The target is ATP synthase subunit delta from a Gammaproteobacteria bacterium.

Target sequence: MAENVTLARPYANAAFDLADESSMLEEWSQALAAAARAAETQDFRALIGSPHVRPAQLADLLGDVVTRALGGRLGDVELHSGNLFQIMAENHRLSVLPEVARLFDELKAEKENVLDVRMISATAMSEGLKHKFTMALEKKLGRSVRLNCEVDDSIIGGAIIKADDMVIDGSLRGRLQKLANAVAQ

Starting minibinder: GVSVEEIVKIIDDLLKIAEVMIEENEDSENVSEIDEIMTRMMKIAIKLKENEGDPEKIKKYKKEILELIEELYVLFKDDDNSSVLKYFIKKLQ

Structure prediction before any mutation:
């Protein structure tokens, strides 16, 4: 009976990738949590087992639950979660929604522990240089780093470095800027 | 050609087959690769539902699915279940 984790993982991973691409991880987490709570109810489980209830009806119910839970400011979350629920219903896998929600939140927590670093330079950095700087940052910080490089030819010399995680501000910012300037020369 | 509903059904069947393959090979380094392939297939299924009226996107996504089935086949060509992957390749072509 480890099948629920195995069955749930592709759905959770796909939802996570879509949520990450749209920067809507919190909205997706809330949508999946609402759908999972509904799917855990005795009434919903009885509907899953009923030969008189079509998969599309079950998916529509979950879509309504999500819309109600989130108040309708979903961007693509409502569309894509609705399509996800339809696919799960057609595949008779709505019962694994609680596991999908749990796996999604694990991925979200792991993502939120990664430090995003923006580097803006006058000229493009080679992939080798990006790799070396990422490794230097990870060694200095003791955290996983995702380096996002941008080119802005209006800056005069060196590089500008910005971290999205404000918790790492202060004297660390000065050291990061020095490192970025040394790598960009 | 093959409709969006048929493609989504094939992806569903592949999810079931991938589950069996993962269970039979739990200790294999391939489990991570199978999970990645199935994640990419699931994303395509979601996008196909969104693009049912766009023949060029359907053609593009069908080609991507074929490539992913070929990746699965390479991972499991010595497995008893690999013959069904050839069936799905042929059905999509």

Every structure and binding effect described here is inferred by computation rather than measured.

We begin with K49M, and with it the binder's predicted association with the target deteriorates sharply. The lysine, on the binder's second helix, lies against target N83 and I87 and forms a salt bridge with E90. Methionine keeps the length but drops the charge. The mutant has no reliable modelled placement on the target, so we cannot trace the cause.

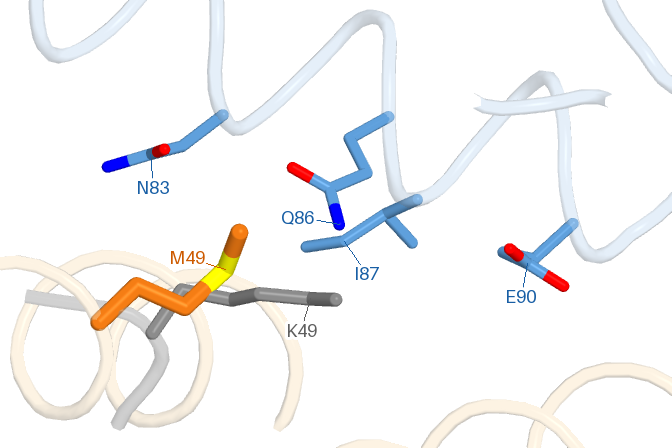
K49M beside target N83, Q86, I87 and E90, with the old side chain gray, the new one orange and target residues blue. In every panel, a dashed line is a polar contact in that particular model; only those that persist from model to model count as bonds in the text.

Given E50Y, the next mutant is expected to bind less well than the current lead, still our starting design. The glutamate touches target L79 and hydrogen bonds to H80. Tyrosine touches both but loses the bond. New polar contacts appear elsewhere, yet the bond to H80 may be worth more.

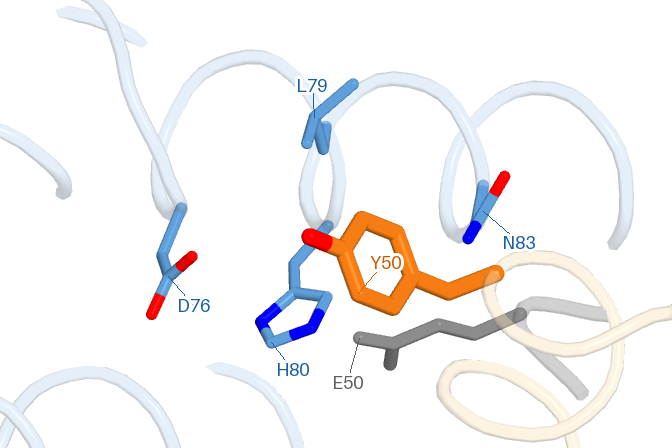
E50Y with target D76, L79, H80 and N83.

Now the binder is changed by D35K, and what follows is a predicted impairment of binding. The aspartate, also on the second helix, only grazes target R9. Lysine puts a positive charge beside that positive arginine, so repulsion is the likely explanation.

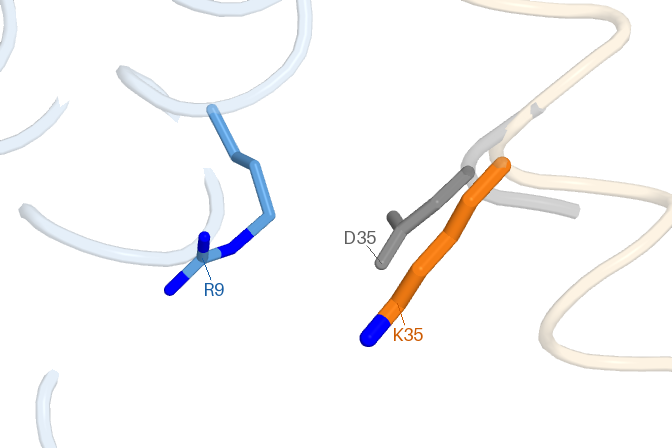
D35K next to target R9.

With K43R, the modelled association seems to weaken. Both side chains rest against target A14 and D17, but lysine forms salt bridges with D17 and E21, while arginine keeps only the one to E21. The charge is the same, so the shape of its tip probably matters.

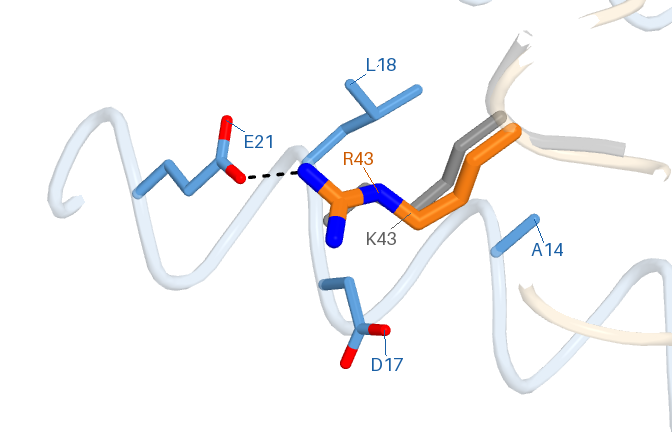
K43R among target A14, D17, L18 and E21.

Given K16N, on the first helix, the mutant is expected to roughly equal the current lead. Lysine just brushes R93 in a target loop, whereas asparagine hydrogen bonds to it. However, binder E19 loses touch with target L7, and binder M38 with target P10, perhaps cancelling the gain. We keep the starting design.

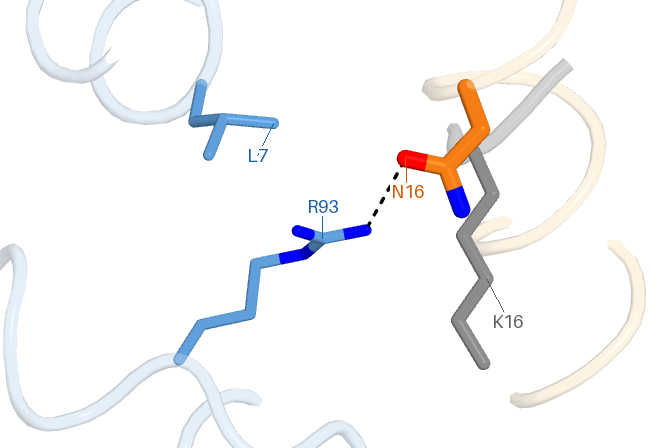
K16N with target L7 and R93.

The binder is next changed by M38R, and predicted binding is enhanced. Methionine, on the second helix, lies against target P10. Arginine preserves that contact and adds a hydrogen bond to the backbone of target T6, plausibly anchoring the helix. Elsewhere, binder E19 gains a salt bridge with target R93, while binder L15 leaves target P10 and binder K49 loses its bridge to target E90. This mutant becomes the current lead.

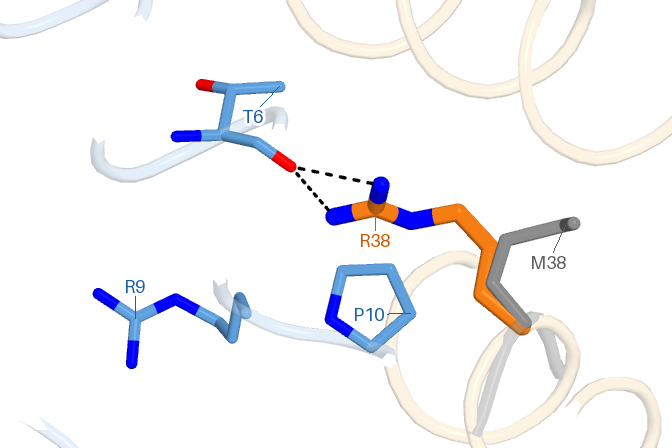
M38R alongside target T6, R9 and P10.

With K9L+D35H+I46V, the predicted association deteriorates greatly, and no dependable bound arrangement emerges. In the current lead, binder K9 has no lasting target contact, D35 now forms a salt bridge with target R9, and I46 nestles against target L18, H80 and L84. Histidine removes the negative charge and valine shortens a hydrophobic contact. Either could hurt, but we cannot separate the three changes.

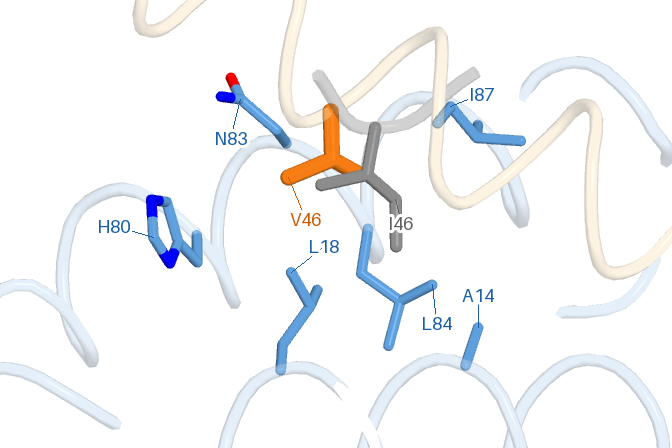
I46V amid target A14, L18, H80, N83, L84 and I87.

Given D35E, the mutant is expected to fall far short of the current lead. Glutamate keeps the charge but is one carbon longer, and it hardly reaches target R9, so the salt bridge goes. Binder K49 regains its bridge to target E90, apparently without compensating. In this setting, charge alone does not seem enough.

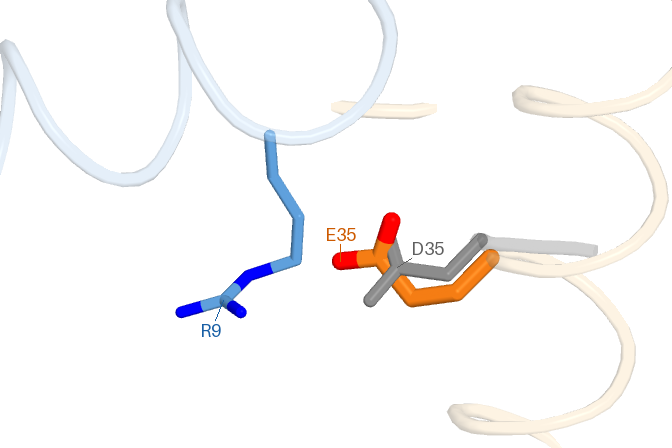
D35E beside target R9.

We change the binder by K49I, and a large predicted impairment follows. Here the lysine lies along target N83, Q86 and I87, with no salt bridge to lose. Isoleucine retains N83 and I87 but leaves Q86. A branched, greasy side chain may suit this partly polar surface poorly, though the contacts hardly explain so large a drop.

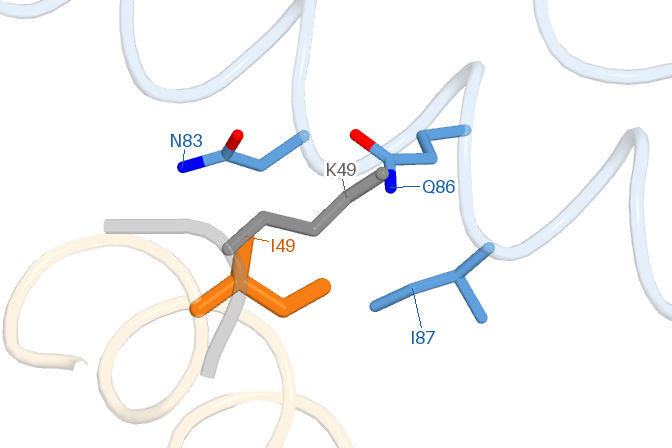
K49I against target N83, Q86 and I87.

With D12L+K16R+K47Y, the modelled association seems to improve. On the first helix, leucine gives up the aspartate's hydrogen bond to target N91 but lies against both E90 and N91. Arginine, where lysine made only glancing contact, hydrogen bonds to the side chain and backbone of N91, despite the like charge of target R93 nearby. On the second helix, tyrosine turns a faint touch on target L18 and H80 into real packing and hydrogen bonds to E21. Binder M42 also reaches target L84, and binder K49 bridges to target E90 again. No single change can take the credit, and all three enter the current lead.

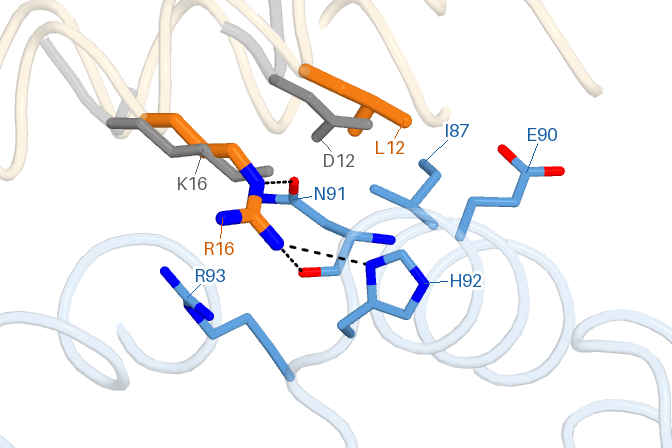
D12L+K16R near target I87, E90, N91, H92 and R93.

Given D35H alone, the mutant is expected to bind far less well than the current lead. Histidine still leans on target R9 but, being mostly neutral, makes no salt bridge. Binder I22 also loses target T6, and binder M42 trades target L84 for P10. Merely touching R9 appears insufficient with this side chain.

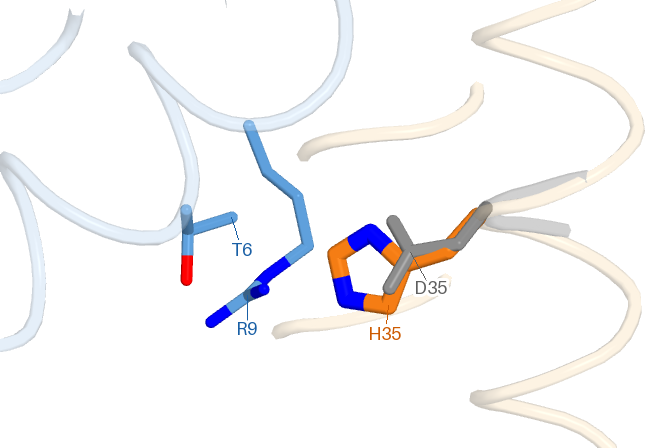
D35H with target T6 and R9.

The binder is changed by E19L+M42F+K49Y, and predicted binding is severely impaired, leaving no trustworthy complex to inspect. Binder E19 normally touches target L7 and pairs with R93, while binder K49 pairs with target E90. Binder M42 fits among target Y11, A14, L84 and I87, where a rigid ring might crowd its neighbours. Lost charges and added bulk are both suspects.

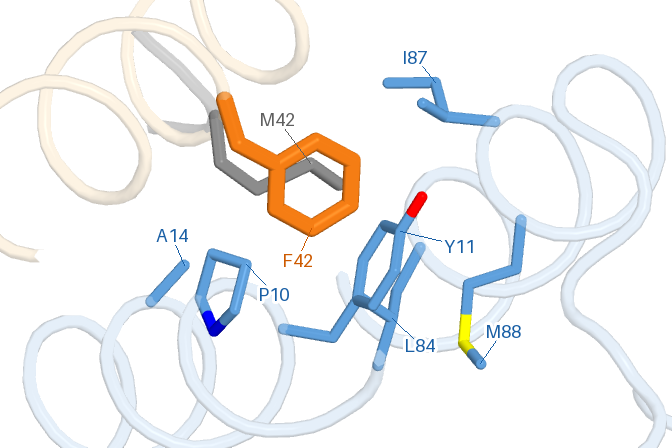
M42F surrounded by target P10, Y11, A14, L84, I87 and M88.

With L15E, on the first helix, the predicted association improves. Leucine only skims target Y11 and N91, and glutamate does the same while also brushing P10. Binder M42 shifts toward target P10 and away from A14, L84 and I87. These contacts do not explain the gain, but the change is carried into the current lead.

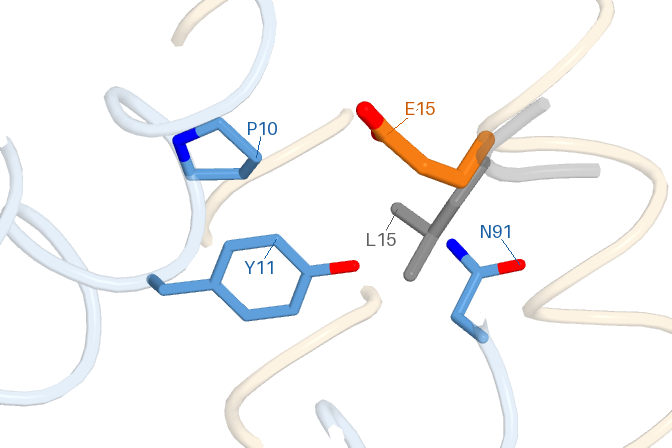
L15E near target P10, Y11 and N91.

Given D35E in this new background, the mutant is expected to about match the current lead. Glutamate again loses the salt bridge, and binder I22 slips off target T6, but this time the glutamate stays against target R9. That may soften the loss. We keep aspartate, and note that the same change can fare differently as the binder around it changes.

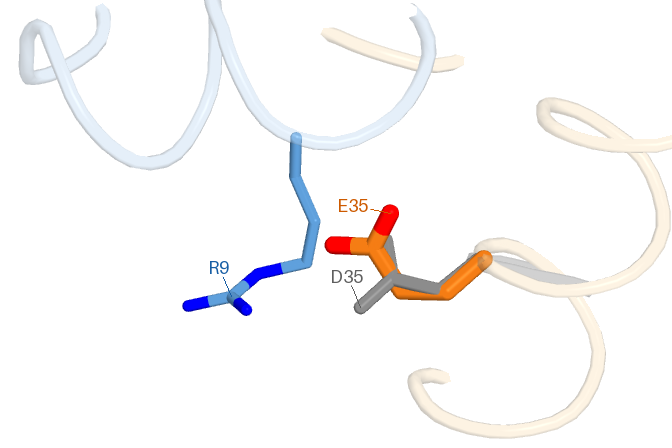
D35E and target R9.

We change the binder by E15Y, and predicted binding suffers greatly, with no convincing placement on the target. Glutamate sits at the margin of target P10, Y11 and N91. Since leucine and glutamate are both accommodated, the larger ring may simply lack room.

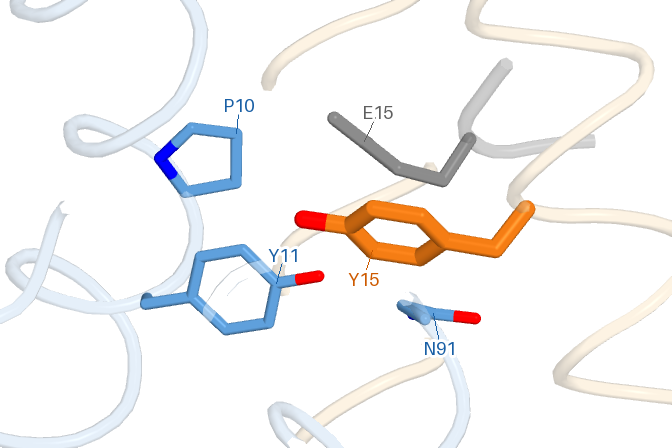
E15Y by target P10, Y11 and N91.

With K49A, the modelled association seems to hold, and the current lead stays. Alanine keeps contact with target N83 but gives up I87 and the salt bridge to E90, while the backbone of binder I46 gains a hydrogen bond to target N83. So that bridge looks dispensable here. Methionine and isoleucine, tried in earlier backgrounds, may have suffered more from their hydrophobic bulk than from the missing charge.

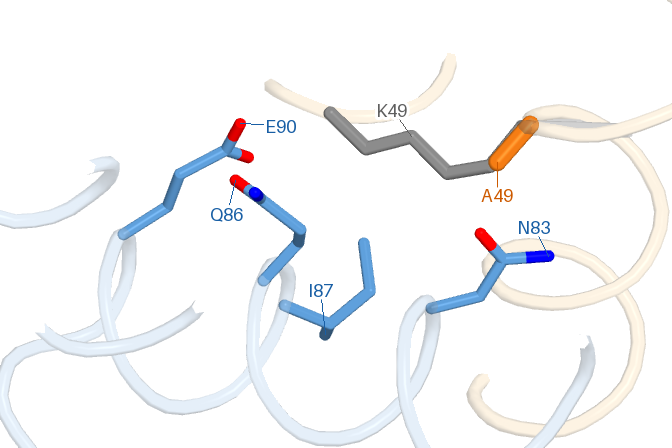
K49A facing target N83, Q86, I87 and E90.

The best design overall carries D12L+L15E+K16R+M38R+K47Y. It is predicted to bind far better than the start, with a confidently modelled interface.

Final sequence: GVSVEEIVKIILDLERIAEVMIEENEDSENVSEIDEIRTRMMKIAIYLKENEGDPEKIKKYKKEILELIEELYVLFKDDDNSSVLKYFIKKLQ

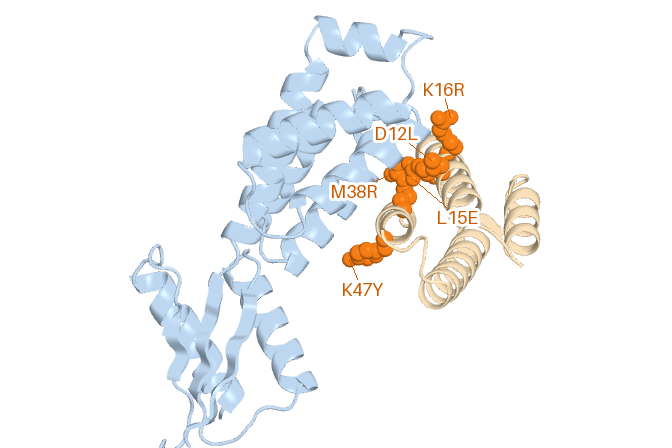
The final complex, with the target pale blue, the binder pale orange and side chains that differ from the start as orange spheres.

So what does this target want? The predictions favor a second helix with a hydrophobic centre: binder M42 against target P10 and Y11, A45 against I87, and I46 against L18, H80 and L84. Around it they favor well-fitted polar partners: aspartate at 35 for target R9, arginine at 38 for the T6 backbone, lysine at 43 for D17 and E21, and glutamate at 50 for H80. Binder T39, never varied, hydrogen bonds to target N13.

They also favor, as a group, leucine at 12 and arginine at 16 by target N91, with tyrosine at 47 by L18 and E21. On the first helix, binder E19 pairs with target R93 and binder I22 touches target T6. Position 15 does best with glutamate, and position 49 accepts lysine or alanine.

The predictions discourage lysine or histidine at 35, tyrosine at 15 or 50, and bulky hydrophobic residues at 49. Even swaps that preserve charge, at 35 or 43, can cost a salt bridge, so side-chain reach and shape deserve as much care as charge.